# Fitting a minibinder to a Mesorhizobium capsule polysaccharide biosynthesis protein

The site on this capsule polysaccharide biosynthesis protein from Mesorhizobium posed a mixed chemical problem. Its strands offered backbone hydrogen bonds, while its helices and loops placed nonpolar side chains among charged ones. A binder of 70 residues had to accommodate all of these features at once.

Target sequence: MDGSSPADQEHEDYLLLYETAGVSEHFKTGLAELASKVWTWRRIIWAYDLLTSERKYGQLQIFRIHRLIRDTIGLDASSVAEIWACFVNRPSEKILLDSYPEAKIVLYEDGLTSYLPFEMATMSRPPGTRFRRRITAVLIAGLSTISPAFRLRKAADRIERHHLRRVTKFYSLLHEIPIHDALENVPRFQVGASLMRDVIGEACRDALSGGDEHCRASANPRILLLGQALSRNRIMSYAQEAAIYRRIAEQIVERGYDVVWKEHPRISKPFFPELLDAVGNVTADANTRIMEANLPHIYPIELVVSRMNIVGCVSGTSAALLYLKWLYGIKTYTFAETLVPLMTGADILMSEMVKAHAEPFSTLQSLNETQKGIR

Starting binder sequence: MSDDSYSVDRRTVTTKDGREAVLAELTATDDDGDDRLFYLVNVRDPDGRSLFIFLFSNSRVSLVILRVPS

Co-folded model of the target and the binder:
């Protein structure tokens, strides 16, 4: 018995999937099957090549791209009432939105990037050769380093407000975070944290089938420490990133907490050995004071944190600091201020957003009274 | 032989406030041997409106929906 019948829908829905270039055909088949398990689609269309084809069509063929898109999807320009998308100004969205210019736009949140200036959402590659892109990137990075006002002005100059005016609804998770001023009068619909917790609890049931084994008794309150991919993203070296985590882990333990470490899913070299060594410098029983989260690295921490019995979460600029606070009311602490000197562009804006909504790490209360303001 | 490298599982849940949600989980191994985990969720409001919620791990996929009046 299929409980997801859309028999009373007033619409037929077409699903476009894209940005999956370089994945196998069996993976694409799996994603289409995944999508079919949650909703009834008139068509599911793999649209990466179609929506990114502006590089393939010279200027003589640009006016034909919209007709090609409509013919491939099989929908006339005026037949689409709404387009649901996470962004309006990336090249792929712009091509699609221009192919169906009468459709209204419904936005939905895609992480913290939904709250950044839209320049970040247009970080698609500029036209031309790799050499020209490299030169342009160096010039922009240089000016952005010297002048934050220049960075913000250039981002605003690239926002395409025409599509923003077509937006009629915005589905958000982090309702209290300000959005683009062009969307100020757009109704926002919040997905409630209680609803999301219920869904997440079901999603993680099998992943935590050994949940009691993940909740080993601890003598001290636990702080979740989240790793990032700073060195993988070339923001700093591995040694620099490790030194930061070592110092933070030492300070958490010195304040009387135990540490639960979660590696970022995309690291190439684990940091946990560095943290274990660092904790060993401040206590003789390091193996009881710091542990790794017992789950595959690919799992988002949001799925499992409710079963980890933590009293707080620490990270640099991880989006999880905002989502864990929203979902579970967990106290979140950021050390983003130590990272800012090494950051540029979007990373600075992300750090400012995290700093506005998480407490500074320096405010993590020490459980040891002898360290607090005494001689 | 085919389809051995991925699995899709579907579940339904009734939330505490009486809404029905359908959750689907994809686990897969891509061509370079890396494991992928994807969640896709659709939640119905009690008044009949549907709300579409995405949960991704290691996501590189964007979803766009074109709604056509019946």
């Amino acid at each position: 018995m299929d409980g997801s019948s859309p028999a009373d829908q007033e619409h037929e829905d077409y699903l476009l999937l894209y940005e999956t270039a370089g994945v196998s055909e069996h993976f694409k088949t799996g994603l289409a099957e995944l999508a079919s398990k949650v909703w009834t689609w008139r068509r599911i269309i793999w649209a990466y090549d179609l929506l990114t084809s502006e590089r393939k069509y010279g200027q003589l063929q640009i006016f034909r791209i919209h007709r090609l898109i409509r013919d491939t999807i099989g929908l006339d320009a005026s037949s689409v009432a709404e387009i649901w998308a996470c962004f309006v100004n990336r090249p792929s969205e712009k091509i699609l939105l221009d192919s169906y210019p009468e459709a209204k736009i419904v936005l939905y949140e895609d992480g913290l990037t939904s709250y950044l200036p839209f320049e970040m959402a247009t970080m698609s590659r500029p036209p031309g050769t790799r050499f020209r892109r490299r030169i342009t990137a160096v010039l922009i990075a240089g000016l952005s380093t010297i002048s934050p006002a220049f960075r913000l002005r250039k981002a605003a100059d690239r926002i395409e407000r025409h599509h923003l005016r077509r937006v009629t609804k915005f589905y958000s998770l982090l309702h209290e975070i300000p959005i683009h001023d062009a969307l100020e009068n757009v109704p926002r619909f919040q997905v409630g944290a209680s609803l999301m917790r219920d869904v997440i609890g079901e999603a993680c049931r099998d992943a935590l089938s050994g949940g009691d084994e993940h909740c080993r008794a601890s003598a001290n309150p636990r702080i979740l420490l989240l790793g990032q991919a700073l060195s993988r993203n070339r923001i700093m070296s591995y040694a620099q990133e490790a030194a930061i985590y070592r110092r933070i882990a030492e300070q958490i333990v010195e304040r009387g907490y135990d540490v639960v470490w979660k590696e970022h899913p995309r690291i190439s070299k684990p940091f946990f050995p560095e943290l274990l060594d660092a904790v060993g410098n401040v206590t003789a029983d390091a193996n009881t004071r710091i542990m790794e989260a017992n789950l595959p690295h690919i799992y988002p921490i949001e799925l499992v944190v409710s079963r980890m019995n933590i009293v707080g979460c620490v990270s640099g600029t991880s989006a999880a600091l905002l989502y864990l606070k929203w979902l579970y009311g967990i106290k979140t602490y950021t050390f983003a201020e130590t990272l800012v000197p090494l950051m540029t562009g979007a990373d600075i804006l992300m750090s400012e957003m995290v700093k506005a909504h998480a407490e500074p790490f320096s405010t993590l209360q020490s459980l040891n009274e002898t360290q607090k303001g005494i001689r | 032989m085919s389809d051995d490298s991925y699995s899709v599982d579907r579940r339904t849940v009734t939330t505490k406030d009486g809404r029905e949600a359908v959750l689907a989980e994809l686990t897969a191994t891509d061509d370079d041997g890396d494991d992928r985990l994807f969640y896709l969720v659709n939640v119905r409001d009690p008044d009949g409106r549907s709300l579409f919620i995405f949960l991704f791990s290691n996501s590189r996929v964007s979803l766009v929906i074109l709604r056509v009046p019946s």

All structures and binding outcomes here were computed, not measured. Each design was compared with the baseline, the best binder up to that point. Residues belong to the binder unless assigned to the target.

## 1. p.Arg11Asn and p.Val43Phe

The predicted grip of the p.Arg11Asn, p.Val43Phe variant on the target loosened. Arg11 had formed salt bridges with target Glu202 and Asp206, whereas the shorter, neutral Asn only grazed target Glu202. Phe43 kept valine's contact with target Leu195 and also reached target Val191, Met196 and Val199. The lost charge pairing may have outweighed this extra packing, although neither replacement was tested alone.

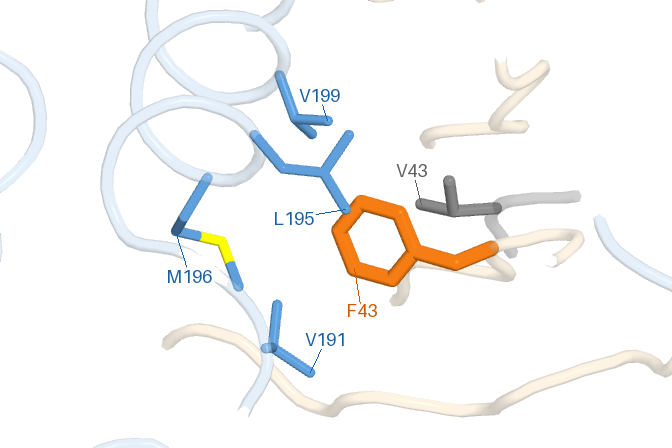
Close-up of p.Val43Phe, with the old side chain gray, the new one orange, and target Val191, Leu195, Met196 and Val199 blue. These views use one predicted model apiece and draw its polar contacts as dashes; the description keeps to bonds found in a majority of the models.

## 2. p.Glu25Asp and p.Leu63Gly

With p.Glu25Asp and p.Leu63Gly, the binder was predicted to bind far less tightly. Position 25 made only marginal contact either way. Leu63, in the binder's fifth strand, had rested against target Leu15 and Leu17; Gly kept only the backbone hydrogen bond to target Tyr108. Glycine probably left a nonpolar gap and made the strand more flexible.

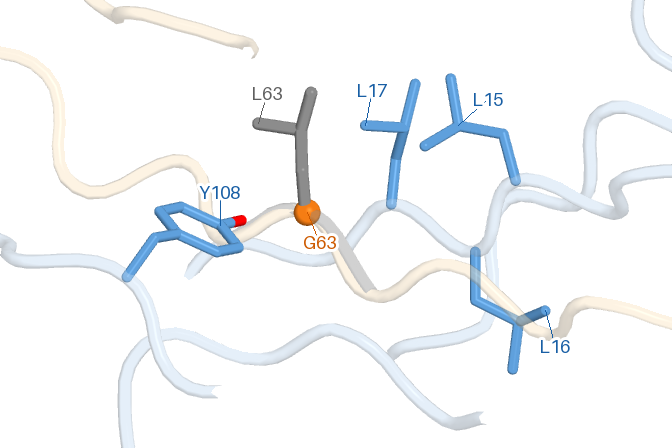
The p.Leu63Gly replacement beside target Leu15, Leu16, Leu17 and Tyr108.

## 3. p.Leu26Val and p.Val64Trp

Together, p.Leu26Val and p.Val64Trp greatly weakened predicted binding. Leu26, in the second strand, had spanned Phe27, Gly30, Leu31 and Leu34 on a target helix, and Val reached only the last of these. Trp64 kept valine's contacts and added target Leu51, Ala85, Ser92 and Glu93. Thinner coverage of the helix, crowding by the bulky indole, or both could explain the loss.

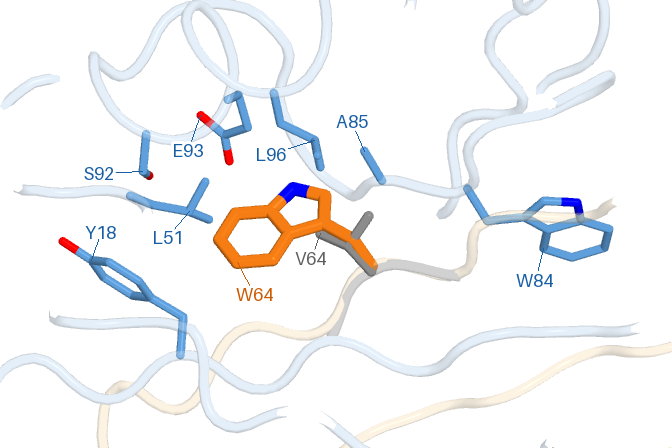
The p.Val64Trp replacement among target Tyr18, Leu51, Ala85, Ser92, Glu93 and Leu96.

## 4. p.Val22Gln and p.Val61Ser

The modelled grip of the p.Val22Gln, p.Val61Ser variant loosened. Gln22 lay against target Val38, as valine had. At the start of the fifth strand, Ser61 traded packing with target Thr20 and Leu31 for hydrogen bonds to target Glu19. Such bonds compete with water and may not have repaid the lost nonpolar contact. The starting binder remained the baseline.

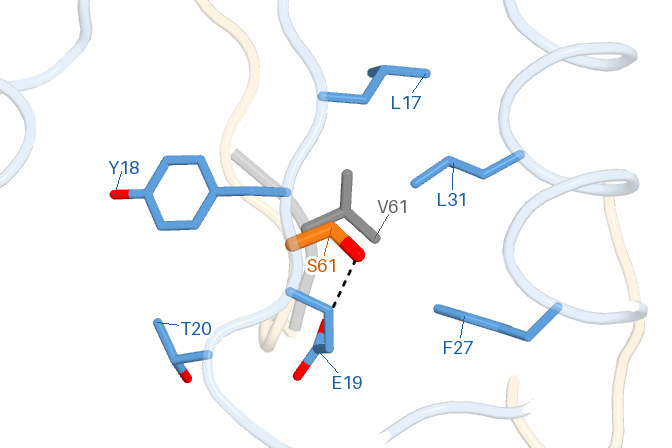
The p.Val61Ser replacement near target Glu19, Thr20 and Leu31.

## 5. p.Arg49Asp and p.Arg60Glu

With p.Arg49Asp and p.Arg60Glu, the binder was predicted to bind more tightly. Arg49, in the fourth strand, had lacked a consistent partner; Asp formed a salt bridge with target Lys169, hydrogen-bonded to target Tyr171 and touched target Trp84. The loop residue Arg60 had sat near another positive charge, target Arg266. Glu turned that encounter into a salt bridge and paired its backbone with target Thr20.

Better charge matching was the likely cause, though the two contributions could not be separated. Both replacements entered the baseline.

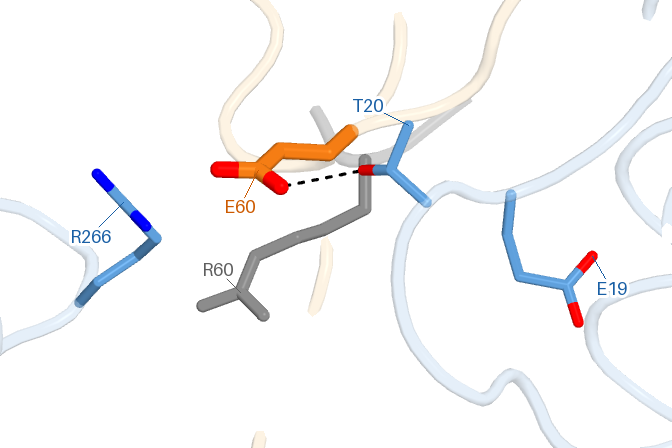
The p.Arg60Glu replacement with target Glu19, Thr20 and Arg266.

## 6. p.Asn42Arg and p.Val64Ile

The pair p.Asn42Arg and p.Val64Ile strengthened predicted binding. Arg42, in the third strand, preserved the hydrogen bond to the backbone of target Val38 and extended the packing to target Trp39. Ile64 kept its backbone pairing with target Leu16 and packed against target Leu16 and Leu96, contacts that Val64 had made in the starting binder but not in design 5.

One extra carbon may have filled a space too small for tryptophan, but either replacement could have supplied the gain. Both were carried into the baseline.

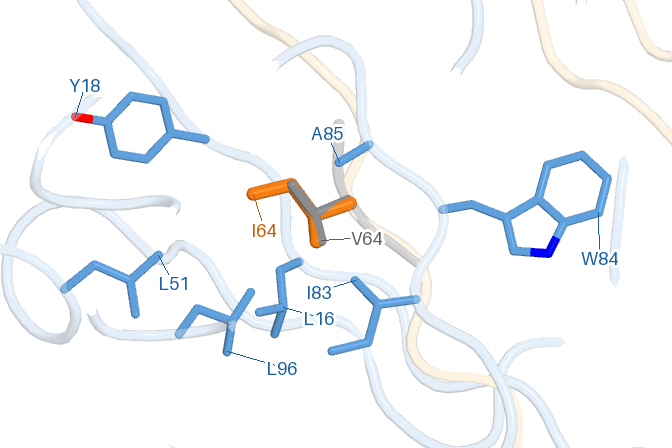
The p.Val64Ile replacement among target Leu16, Tyr18, Ile83 and Leu96.

## 7. p.Lys16Arg and p.Ser70Arg

The computed grip of the p.Lys16Arg, p.Ser70Arg variant neither tightened nor loosened appreciably. Arg16 added a salt bridge to its existing partner, target Asp198. Arg70 kept serine's contacts with target Glu10 and also engaged target His11. In a loop and at the chain end, exposure to water may have made these additions worth little. Neither was kept.

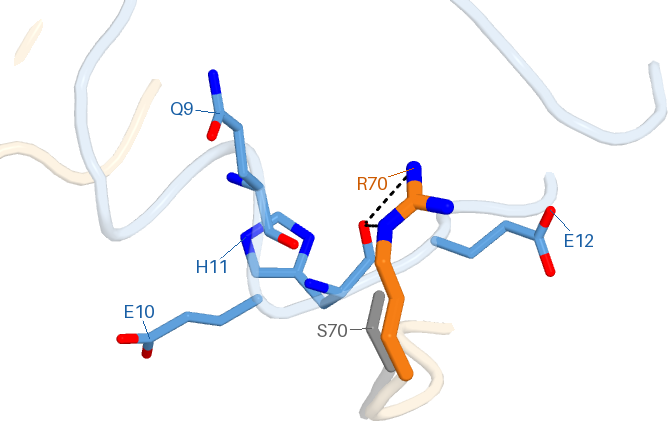
The p.Ser70Arg replacement alongside target Gln9, Glu10, His11 and Glu12.

## 8. p.Leu51Val and p.Ser70Arg

With p.Leu51Val and p.Ser70Arg, the binder was predicted to bind about as tightly. Shortening Leu51 in the fourth strand removed contact with target Tyr108 but preserved that with target Trp84 and Tyr171. Arg70 added hydrogen bonds to the backbones of target Gln9 and His11. Taken with design 7, this suggested some tolerance at both positions. The baseline stood.

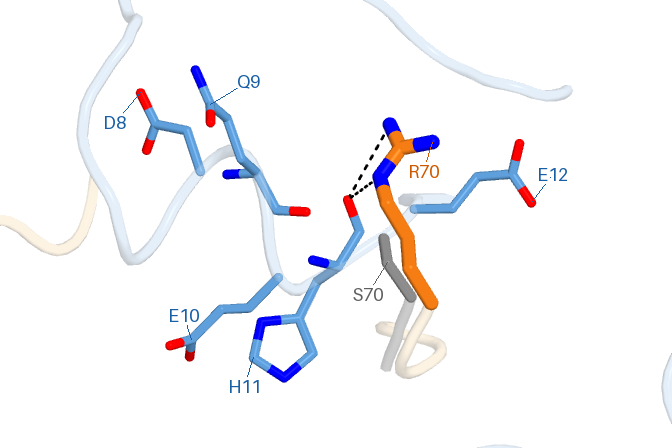
The p.Ser70Arg replacement beside target residues Asp8 through Glu12.

## 9. p.Arg36Thr and p.Ile65Val

Combining p.Arg36Thr and p.Ile65Val weakened modelled binding. Thr36 still touched target Phe27 and removed a positive charge near target Arg266. Val65 retained isoleucine's partners, target Asp13, Trp41 and Trp84. These contacts did not explain the decline, although elsewhere Asp45 lost its hold on target Tyr171.

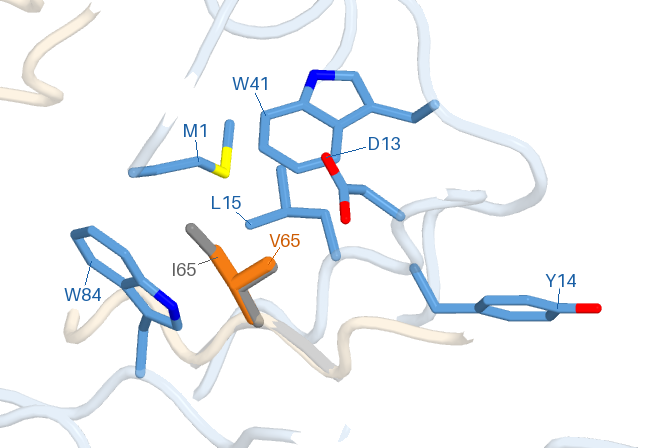
The p.Ile65Val replacement among target Asp13, Trp41 and Trp84.

## 10. p.Val13Phe and p.Ser50Asn

The predicted grip of the p.Val13Phe, p.Ser50Asn variant stayed about the same. Phe13, in the first strand, met target Val199 and Glu202 just as valine had, and Asn50 took serine's place against target Trp39. The larger side chains found no new partners, and neither was retained.

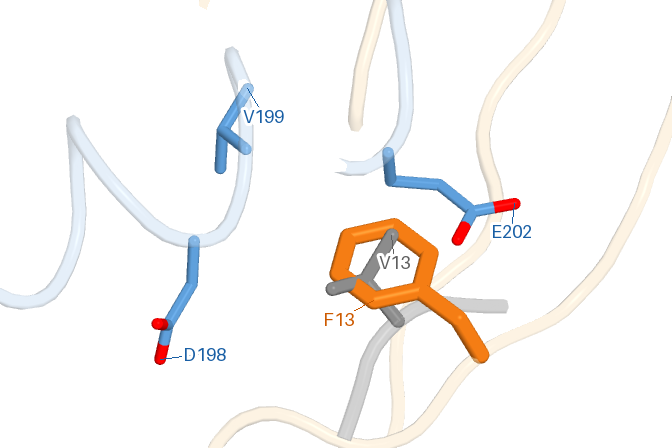
The p.Val13Phe replacement next to target Asp198, Val199 and Glu202.

## 11. p.Glu60Asp and p.Leu66Arg

With p.Glu60Asp and p.Leu66Arg, the binder was expected to bind far less tightly. Leu66 had nestled among target Leu16, Ile73, Leu75, Val80 and Tyr100 while pairing its backbone with target Tyr14. Arg made only glancing contacts, probably because this nonpolar pocket could not accommodate a charge.

The shorter Asp60 lost both the salt bridge to target Arg266 and the backbone bond to target Thr20, and sat near the like charge of target Glu19. Both replacements plausibly contributed.

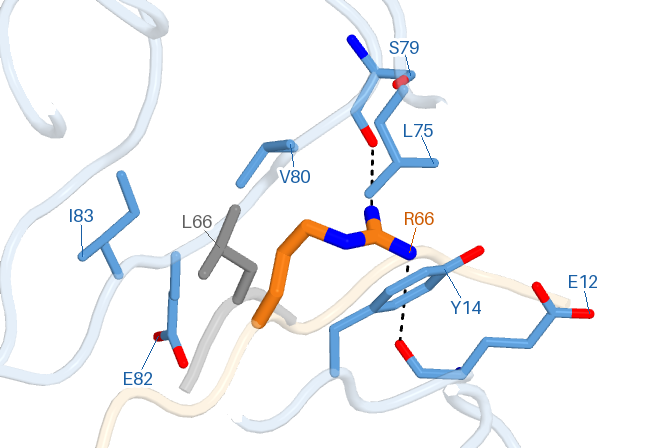
The p.Leu66Arg replacement near target Glu12, Tyr14, Leu75, Val80 and Glu82.

## 12. p.Arg42Lys and p.Leu63Asn

Together, p.Arg42Lys and p.Leu63Asn sharply weakened computed binding. Lys42 retained arginine's packing but not its hydrogen bond to the backbone of target Val38. Asn63 hydrogen-bonded to target Tyr108 but gave up leucine's contact with target Leu15. As in design 2, this suggested a need for nonpolar bulk at position 63, though each test included a second replacement.

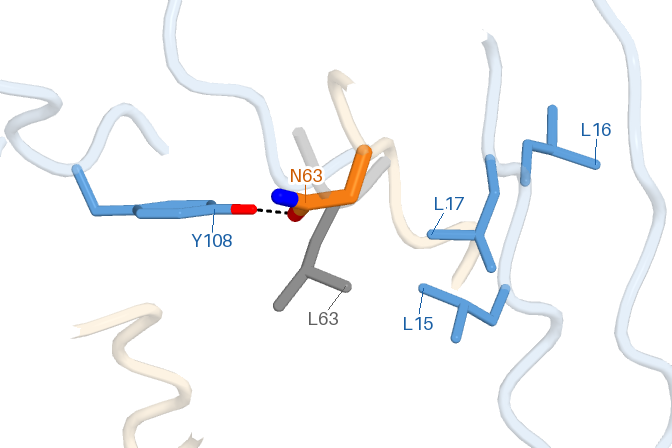
The p.Leu63Asn replacement beside target Leu15, Leu16, Leu17 and Tyr108.

## 13. p.Tyr6Thr and p.Ala21Tyr

The modelled grip of the p.Tyr6Thr, p.Ala21Tyr variant loosened greatly. Tyr6, in the first strand, had covered target Thr29 and Gly30 and hydrogen-bonded to target Glu33; Thr scarcely reached that helix. Ala21 had only brushed target Val199, whereas Tyr lay across target Leu195, Asp198, Val199 and Glu202. Val13 and Thr15 lost contacts on that same surface, so the new ring may have displaced existing packing.

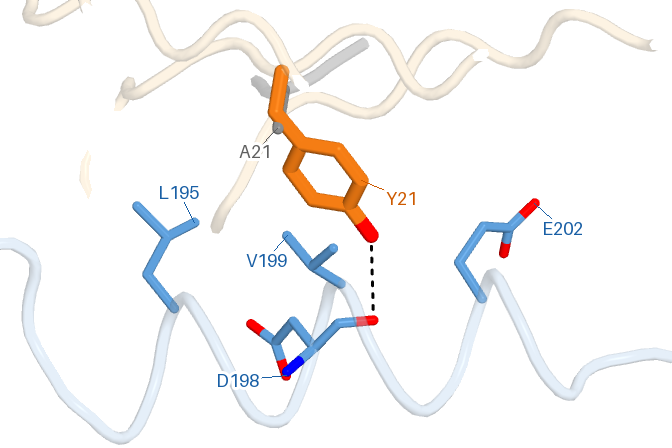
The p.Ala21Tyr replacement with target Leu195, Asp198, Val199 and Glu202.

## 14. p.Arg10Ser and p.Arg36Trp

With p.Arg10Ser and p.Arg36Trp, the binder was predicted to bind less tightly. Ser10 still touched target Lys37 but lacked arginine's hydrogen bond to its backbone. Trp36 stayed on target Phe27 and replaced a like-charge approach to target Arg266 with packing. The missing hydrogen bond may have mattered, or Arg36 may have been more useful than it looked, since design 9 also removed it and declined.

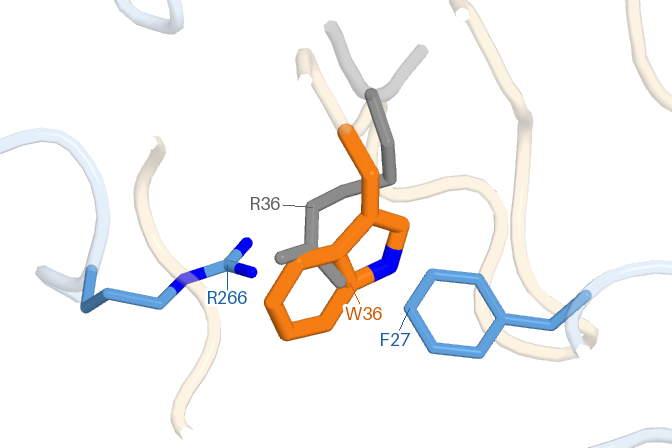
The p.Arg36Trp replacement with target Phe27 and Arg266.

## 15. p.Leu37Glu and p.Asn58Leu

The pair p.Leu37Glu and p.Asn58Leu weakened predicted binding. Glu37, in the third strand, kept leucine's contact with target Tyr299 and added a hydrogen bond to it. The loop residue Asn58 had no stable partner, and Leu only skimmed target Leu31. The contacts offered no clear explanation, although stripping water from the new carboxylate could have been costly.

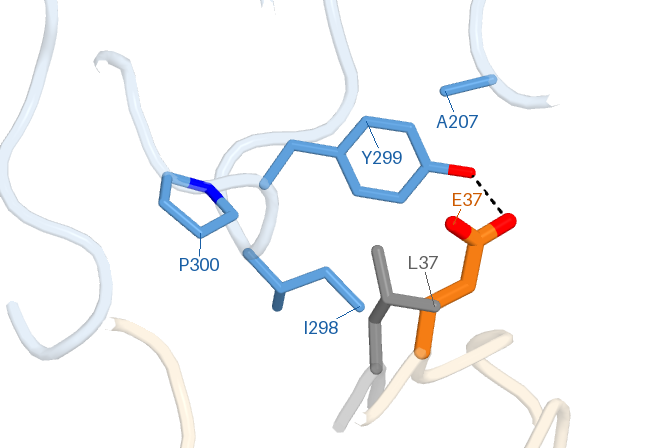
The p.Leu37Glu replacement near target Ala207, Ile298, Tyr299 and Pro300.

## The final binder and the target's preferences

Design 6 was the best overall, carrying p.Asn42Arg, p.Arg49Asp, p.Arg60Glu and p.Val64Ile. Its predicted binding was far better than that of the starting binder.

Final binder sequence: MSDDSYSVDRRTVTTKDGREAVLAELTATDDDGDDRLFYLVRVRDPDGDSLFIFLFSNSEVSLIILRVPS

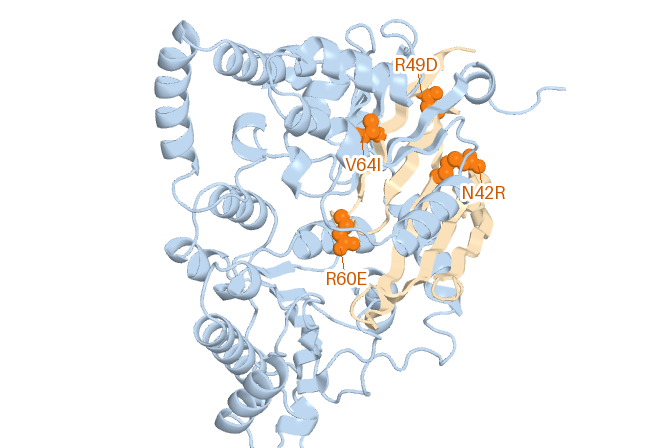
The whole final complex, with the target pale blue, the binder pale orange, and side chains that differ from the start as orange spheres.

The predictions favored a fifth strand that paired its backbone with the target and carried aliphatic side chains: Leu63 against target Leu15, Ile64 against target Leu16 and Leu96, Ile65 against target Trp41 and Trp84, and Leu66 in the pocket around target Ile73 and Leu75. Along the target helix bearing Gly30 and Leu34, they favored the reach of aromatic Tyr6 and nonpolar Leu26.

Around this packing, the preferred binder matched charges, with Asp49 facing target Lys169, Glu60 facing target Arg266, and Arg11 facing target Glu202 and Asp206. Arg10 and Arg42 supplied hydrogen bonds to the target backbone.

Because the replacements came in pairs, these individual roles remained inferences. The predictions argued against glycine or polar residues in place of the key leucines, tryptophan at position 64, and side chains too short to reach their polar partners. Added contacts alone did not reliably improve predicted binding.